Tuning a helical minibinder against a DUF4268 protein

The target is a DUF4268 domain-containing protein, with this sequence: MKDIKNIFQGLENKLRQSPWFEDDWQIYNRGAYLQLYKSNWHNQNQGGIHFETFIEAPQIKQKAFPVCMHAEEDCPSQAKFIQKFLEIESSRIDGWKGFKVSGKGYSICQRTLPLNYKNLEQRLLEEFNRLRQLESGVEQVLREL

The starting design is an 87-residue minibinder: HQSPEEDRAEMAALQAELDVLFGKYAKLHAQYMAAKRELKALKKSGEGKNAKRIAEVEALIESLMNQKDPILIRMLEIAMRQLEIQA

The predicted pose of the binder on its target:
Amino acid sequence: MKDIKNIFQGLENKLRQSPWFEDDWQIYNRGAYLQLYKSNWHNQNQGGIHFETFIEAPQIKQKAFPVCMHAEEDCPSQAKFIQKFLEIESSRIDGWKGFKVSGKGYSICQRTLPLNYKNLEQRLLEEFNRLRQLESGVEQVLREL
Amino acid sequence: HQSPEEDRAEMAALQAELDVLFGKYAKLHAQYMAAKRELKALKKSGEGKNAKRIAEVEALIESLMNQKDPILIRMLEIAMRQLEIQA
Repeated sequence: MKDIKNIFQGLENKLRQSPWFEDDWQIYNRGAYLQLYKSNWHNQNQGGIHFETFIEAPQIKQKAFPVCMHAEEDCPSQAKFIQKFLEIESSRIDGWKGFKVSGKGYSICQRTLPLNYKNLEQRLLEEFNRLRQLESGVEQVLREL
Repeated sequence: HQSPEEDRAEMAALQAELDVLFGKYAKLHAQYMAAKRELKALKKSGEGKNAKRIAEVEALIESLMNQKDPILIRMLEIAMRQLEIQA
């Protein structure tokens, strides 16, 4: 089995090759922690609005990967952003099999994947492509704040 | 290919290493979270007047992340090998 660094590097490469990945998209990749975000999402220090997959000790114990969206403390008007974003997008998220609106702190929504999922890199790519559909909702709420 | 006895021995060794790594990781993670809280407080109280301490805490956070990352990666490798043995 290839190590997780190789999986996340492959994921980053495929995201950068996606037709929607334009110059204002950014990736932060630390090997067991990957964020996808746009330059105007206030995420220059990894604490803004982003899509994320990560491994921490609880995930290893549960043998599952999260794929999620966060709006953390650098998000302007964080609580208001989350409220308005979910008003717009919660129905879409609820329509995605396996995704759940989180409603806790900075977490907006997530899905978990098993660690032993065959072709994990490709599966993570599919889930990030799904999360990217939320881009227009983020842009709309940021304009309205 | 391993026998059932060899699988059980490998599983036990992997679990022993994983338990040690969970403990080591938990200590580093607690230090990392404390550093993150200090950084937030320093920035709230004044980035200009706290610039030197902010830089020191940012360096500490980076050092802690660099120590945490290889431990998480090894823990993940162990977990995935355990799933392979169980399959």

The site joins several parts of the target: the N-terminal segment from Met1 to Ile7, a loop and strand around Arg30, the stretch from Ile55 to Lys63, and a loop carrying Leu115 and Asn116. The binder's second helix makes most of the contacts, with help from its first. All structures and outcomes here are computed, so each verdict describes a predicted interface that no experiment has checked. Each step mutates the running best, initially the starting design, and is compared with it.

Step 1. I73L/Q82D changes two second-helix residues with only glancing contacts, Ile73 to target Lys5 and Gln82 to target Lys63. The variant scores below the running best and is dropped. Asp82 forms a salt bridge with Lys63, and Leu73 rests against target Met1, which binder Met80 no longer reaches. A new salt bridge is evidently no guarantee of improvement, though either mutation could be responsible.

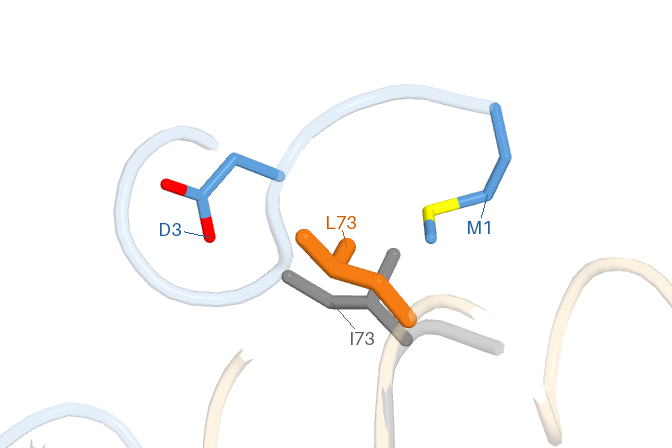
I73L near target Met1 and Asp3, with the old binder laid onto the new pose, the old side chain gray, the new one orange and target residues blue. The close-ups each come from a single predicted structure, whose polar contacts are dashed; the discussion ignores those that don't recur across predictions.

Step 2. L72H/L83S makes two leucines polar: Leu72 lies against target Ile55 and Glu56, and Leu83 against target Lys63 and Asn116. The result is about level, so the running best stands. His72 stays beside Glu56 and hydrogen-bonds to the Ile55 backbone, while Ser83 finds no lasting partner. Salt bridges to target Arg30 and Glu73 disappear as one to target Lys61 forms, so gains and losses may cancel.

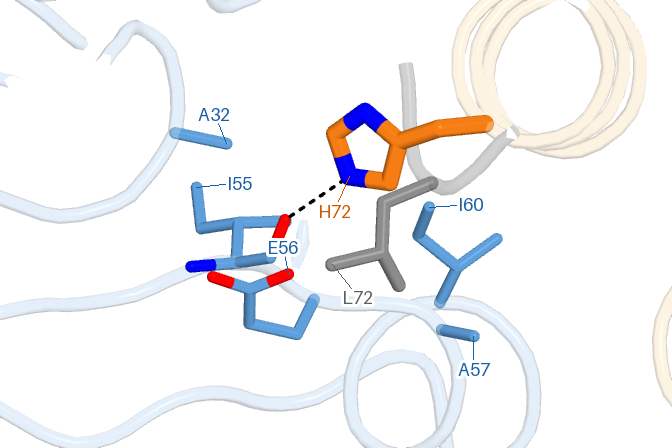
L72H among target Ala32, Ile55, Glu56, Ala57 and Ile60.

Step 3. In L76G/A79V, the outgoing Leu76 touches target Ile4 and Leu115, and Ala79 touches target Lys63. This pair scores above the running best and is carried forward. Val79 meets both Lys63 and Leu115, whereas Gly76 only skims the surface. Binder Phe22, Leu72 and Ile73 pick up target Ile60, Ala32 and Gly31 respectively, though some other contacts lapse. Valine may fill its hydrophobic niche better, or the helix may settle differently, but neither mutation can be credited alone.

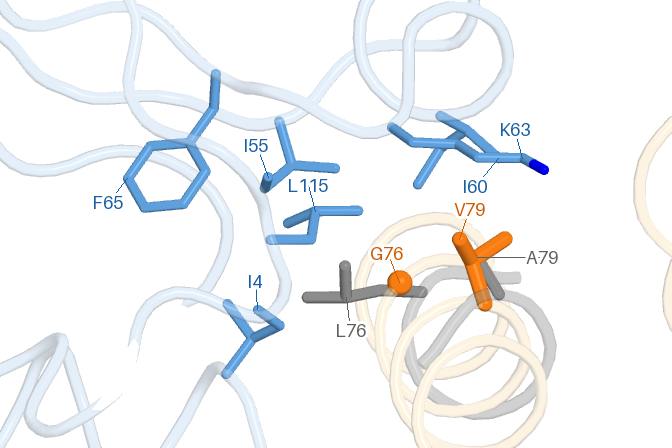
L76G/A79V facing target Ile4, Ile60, Lys63 and Leu115.

Step 4. E62H/L72V replaces Glu62, salt-bridged to target Arg30, and Leu72, now against target Ala32 and Glu56. It scores about the same and is not kept. His62 loses hold of the target, and binder Asn66 gives up its hydrogen bond to Arg30. Val72 contacts target Ile55 and Glu56, and binder Glu77 gains a hydrogen bond to the backbone of target Ile4, which may offset the losses.

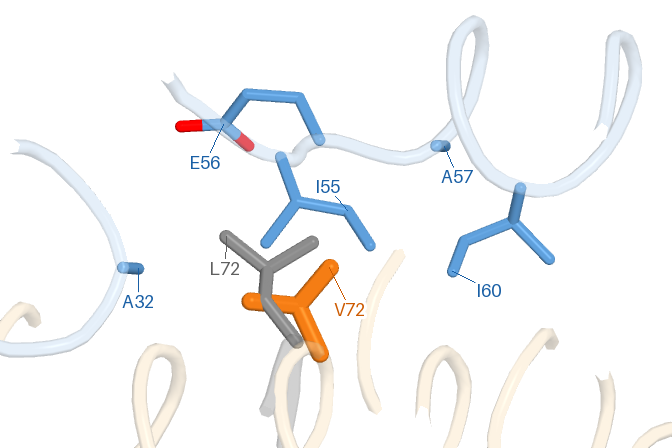
L72V beside target Ala32, Ile55 and Glu56.

Step 5. E77N acts on Glu77, which touches target Asp3 and so holds two negative charges close together. The mutant scores far above the running best and replaces it. Asn77 remains against Asp3, now hydrogen-bonding to it and to the backbone of target Ile4. The shorter side chain probably fits this spot more comfortably, and its neutral amide can both donate and accept hydrogen bonds.

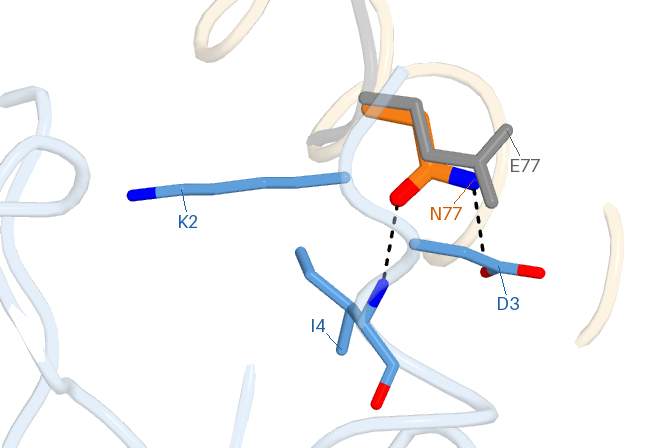
E77N with target Lys2, Asp3 and Ile4.

Step 6. G76M puts a long side chain where Gly76 just grazes target Ile4 and Ile60. The outcome is little changed, and glycine stays. Met76 nestles among target Ile55, Gln59, Ile60 and Leu115, while binder Leu83 loses target Asn116. There appears to be room for a flexible side chain here, but filling it brings no predicted advantage.

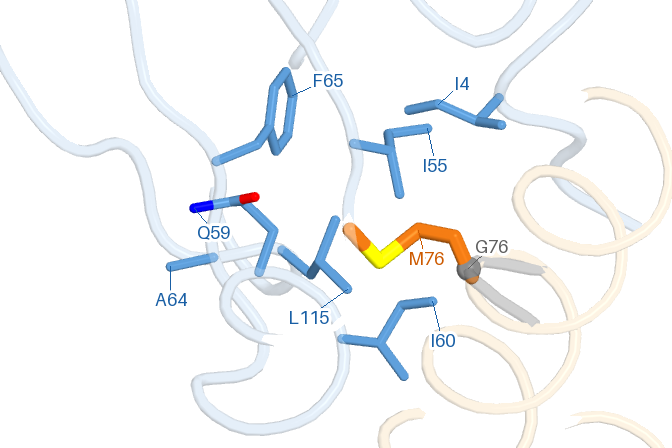
G76M surrounded by target Ile4, Ile55, Gln59, Ile60 and Leu115.

Step 7. Y25N/N77D alters first-helix Tyr25, which hydrogen-bonds to target Glu56 and leans on target Ala57, and Asn77, bonded to target Asp3 and Ile4. The variant roughly ties with the running best and is set aside. Asn25 keeps the Glu56 bond. Asp77 keeps the Ile4 backbone bond but brings negative charge back beside Asp3. Unless Y25N masks a cost, side-chain length may matter more than charge at position 77.

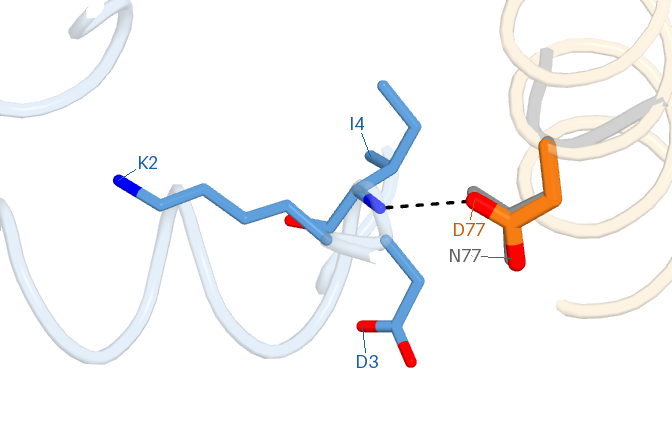
N77D next to target Lys2, Asp3 and Ile4.

Step 8. Y25H/M65L exchanges Tyr25, with its contacts to target Glu56 and Ala57, and second-helix Met65, which lies along target Arg30. Scoring above the running best, the pair is adopted. His25 retains the Glu56 hydrogen bond without the Ala57 contact, Leu65 still meets Arg30, and binder Asp69 leaves target Ala32. These contacts do not explain the gain or show which mutation supplies it.

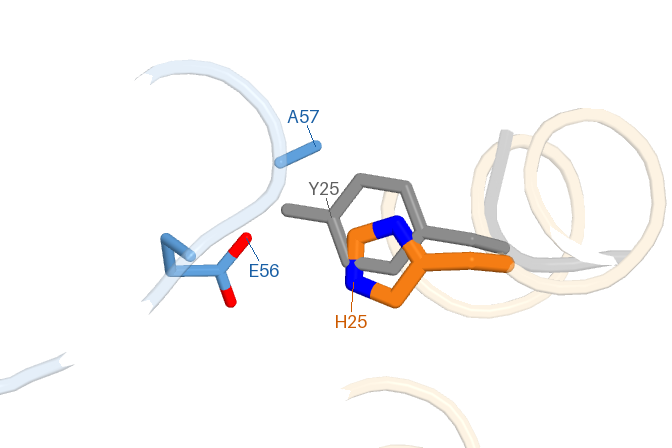
Y25H alongside target Glu56 and Ala57.

Step 9. K43N/V79F changes first-helix Lys43, which brushes target Asn45, and Val79, seated against target Lys63 and Leu115. The design scores far below the running best and is discarded. Asn43 has no stable contact, and Phe79 touches Lys63 and target Ile60 but loses Leu115. Since Lys43 contributed little contact, an oversized ring at 79 is the likelier cause, although it is not tested alone.

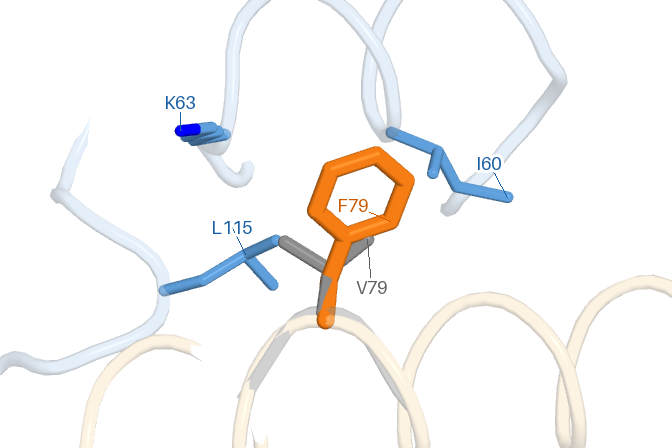
V79F with target Ile60, Lys63 and Leu115.

Step 10. L65A/D69I concerns two neighbours of target Arg30: both touch it, and Asp69 also forms a salt bridge with it. The score is about even, and neither mutation is kept. Ala65 hardly reaches Arg30, while Ile69 spreads over target Arg30, Ala32 and Tyr33. Broader nonpolar contact may compensate for the missing charge pair.

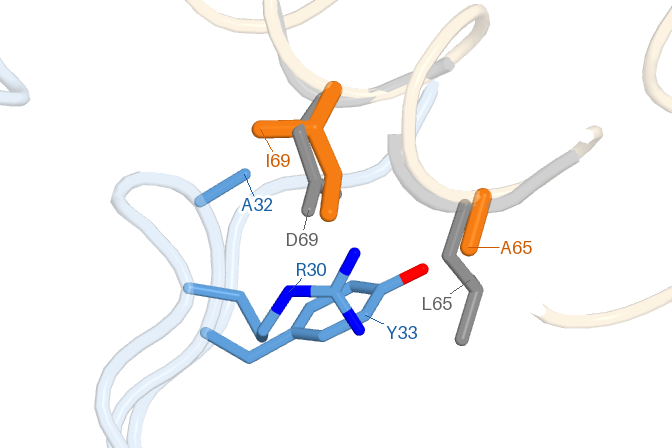
L65A/D69I opposite target Arg30, Ala32 and Tyr33.

Step 11. F22L removes a first-helix aromatic ring that covers target Ala57, Ile60 and Lys61. It scores on a par with the running best, which keeps Phe22. Leu22 makes only faint contact with Ile60 and Lys61, and binder Leu83 gains target Leu115. The ring seems less essential than its contacts would suggest.

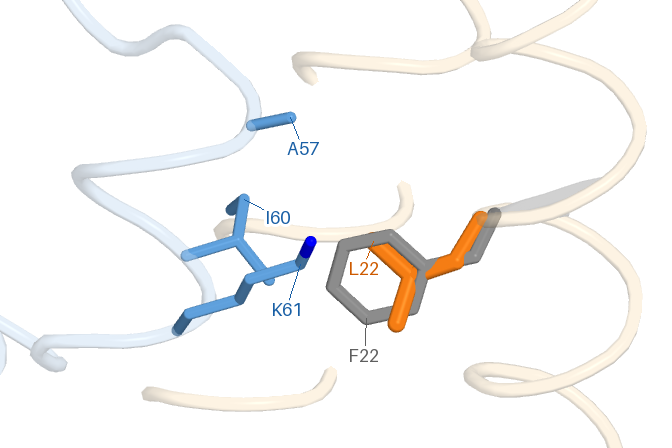
F22L near target Ala57, Ile60 and Lys61.

Step 12. M80G deletes the side chain of Met80, which sits among target Lys2, Ile4 and Leu115. The mutant falls below the running best, so methionine remains. Gly80 merely grazes target Met1 and Leu115, and binder Glu84 gains a hydrogen bond to the Met1 backbone. Lost hydrophobic contact is the probable cost, perhaps compounded by glycine's tendency to loosen a helix.

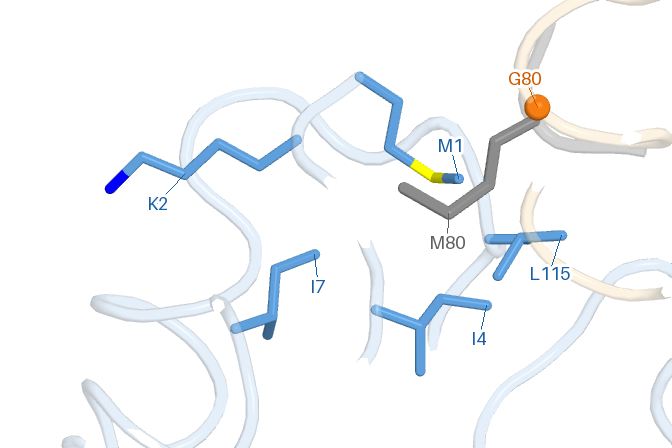
M80G amid target Met1, Lys2, Ile4, Ile7 and Leu115.

Step 13. D69E adds one carbon to Asp69, which rests on target Arg30 and pairs with its charge. No real difference results, and aspartate is retained. Glu69 still touches Arg30 but forms no salt bridge. Conserving a charge need not conserve its interaction, and this bridge again looks dispensable.

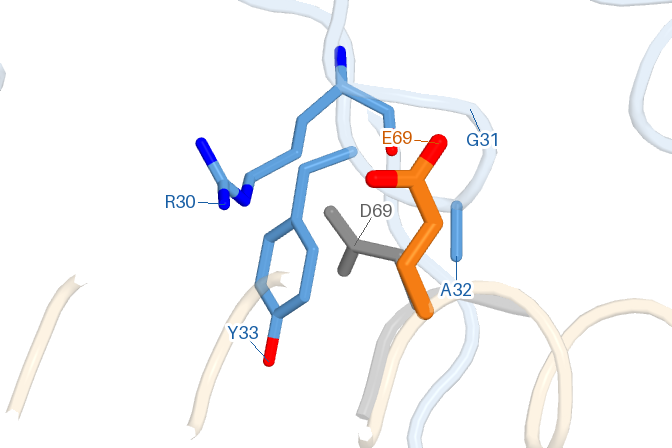
D69E beside target Arg30, Gly31, Ala32 and Tyr33.

Step 14. V79L/M80S replaces Val79, against target Lys63 and Leu115, and Met80, against target Lys2, Ile4 and Leu115. This variant lands far below the running best and is rejected. Leu79 keeps valine's partners and adds target Ile60, Ser80 trades methionine's partners for target Tyr117, and binder Leu83 loses target Lys63 and Asn116. Extra bulk at 79 and lost bulk at 80 may both hurt, in line with steps 9 and 12.

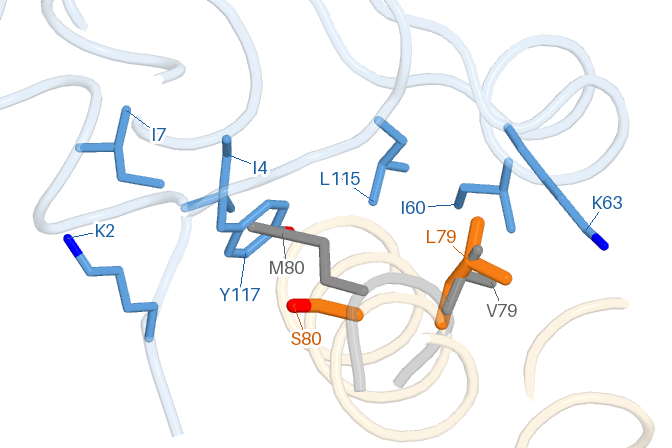
V79L/M80S with target Lys2, Ile4, Ile60, Lys63, Leu115 and Tyr117.

Step 15. K40I/D69M substitutes nonpolar residues for first-helix Lys40, salt-bridged to target Glu73, and Asp69, salt-bridged to target Arg30. The design scores much like the running best, which is unchanged. Ile40 scarcely reaches Glu73, while Met69 lies across target Arg30, Ala32 and Tyr33. As in step 10, nonpolar contact appears an adequate substitute at 69.

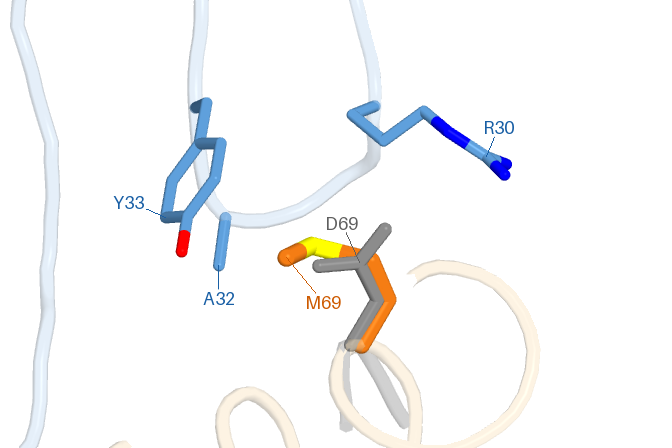
D69M facing target Arg30, Ala32 and Tyr33.

Step 16. K68R/M75L makes two conservative swaps in the second helix, at Lys68, salt-bridged to target Glu56, and Met75, in contact with target Ile60. The pair scores below the running best and is left behind. Leu75 still meets Ile60, but Arg68 only brushes Glu56 and target Tyr33, and binder His25 loses its Glu56 hydrogen bond. Looser engagement of Glu56 is a plausible cause, though M75L may share the blame.

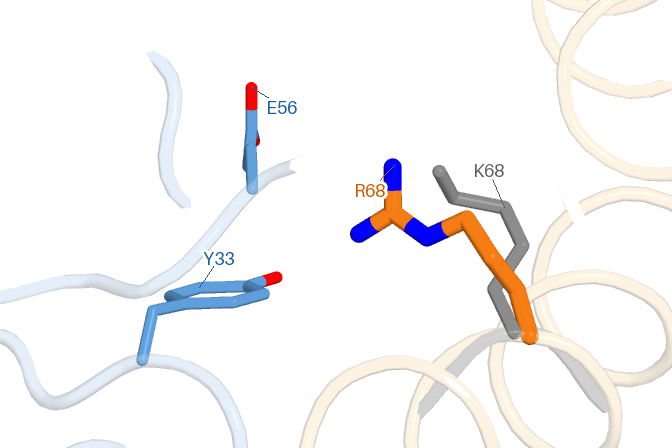
K68R near target Tyr33 and Glu56.

Step 17. N66S shortens Asn66, which hydrogen-bonds to target Arg30. The score holds about steady, and asparagine stays. Ser66 has no persistent contact. The bond from binder His25 to target Glu56 also goes, as do the salt bridges from binder Lys40 and Glu62 to target Glu73 and Arg30, suggesting that these polar links contribute little.

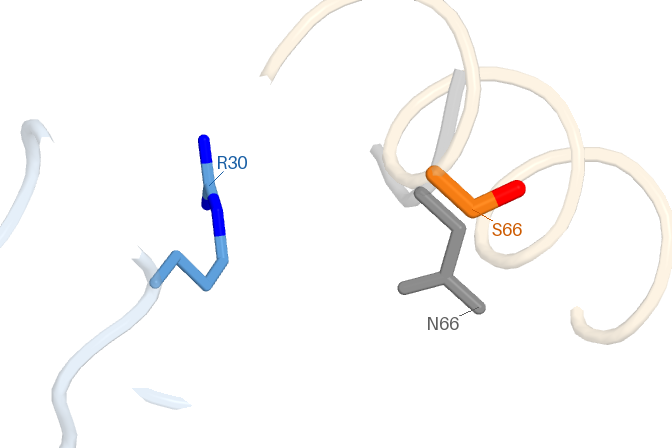
N66S with target Arg30.

The best design overall is the one from step 8. It carries Y25H/M65L/L76G/E77N/A79V, scores far above the start, and has a confidently predicted interface. Its sequence is: HQSPEEDRAEMAALQAELDVLFGKHAKLHAQYMAAKRELKALKKSGEGKNAKRIAEVEALIESLLNQKDPILIRMGNIVMRQLEIQA

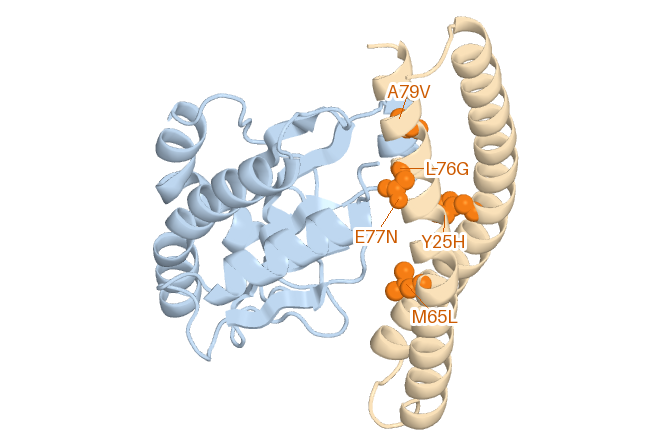
The whole final complex, with the target pale blue, the binder pale orange and side chains that differ from the start as orange spheres.

The predictions favor a binder anchored by positions 77, 79 and 80 of its second helix. Position 77 suits a short polar side chain beside target Asp3 and the Ile4 backbone: asparagine scores far above glutamate, and aspartate appears tolerated. Position 79 seems to prefer a compact hydrophobic residue such as valine against target Lys63 and Leu115, though it was only ever changed alongside another position. Position 80 favors a long hydrophobic side chain such as methionine, reaching target Ile4 and Leu115. Binder His25 and Leu65 are favored as a pair, as is keeping Met75 together with Lys68, the partner of target Glu56.

There is more latitude at binder positions 22, 72 and 76, and in the polar contacts to target Arg30 and Glu73, where position 69 accepts acidic and nonpolar residues alike. The predictions argue against glutamate at 77, stripping the side chain from 80, and probably anything bulkier than valine at 79.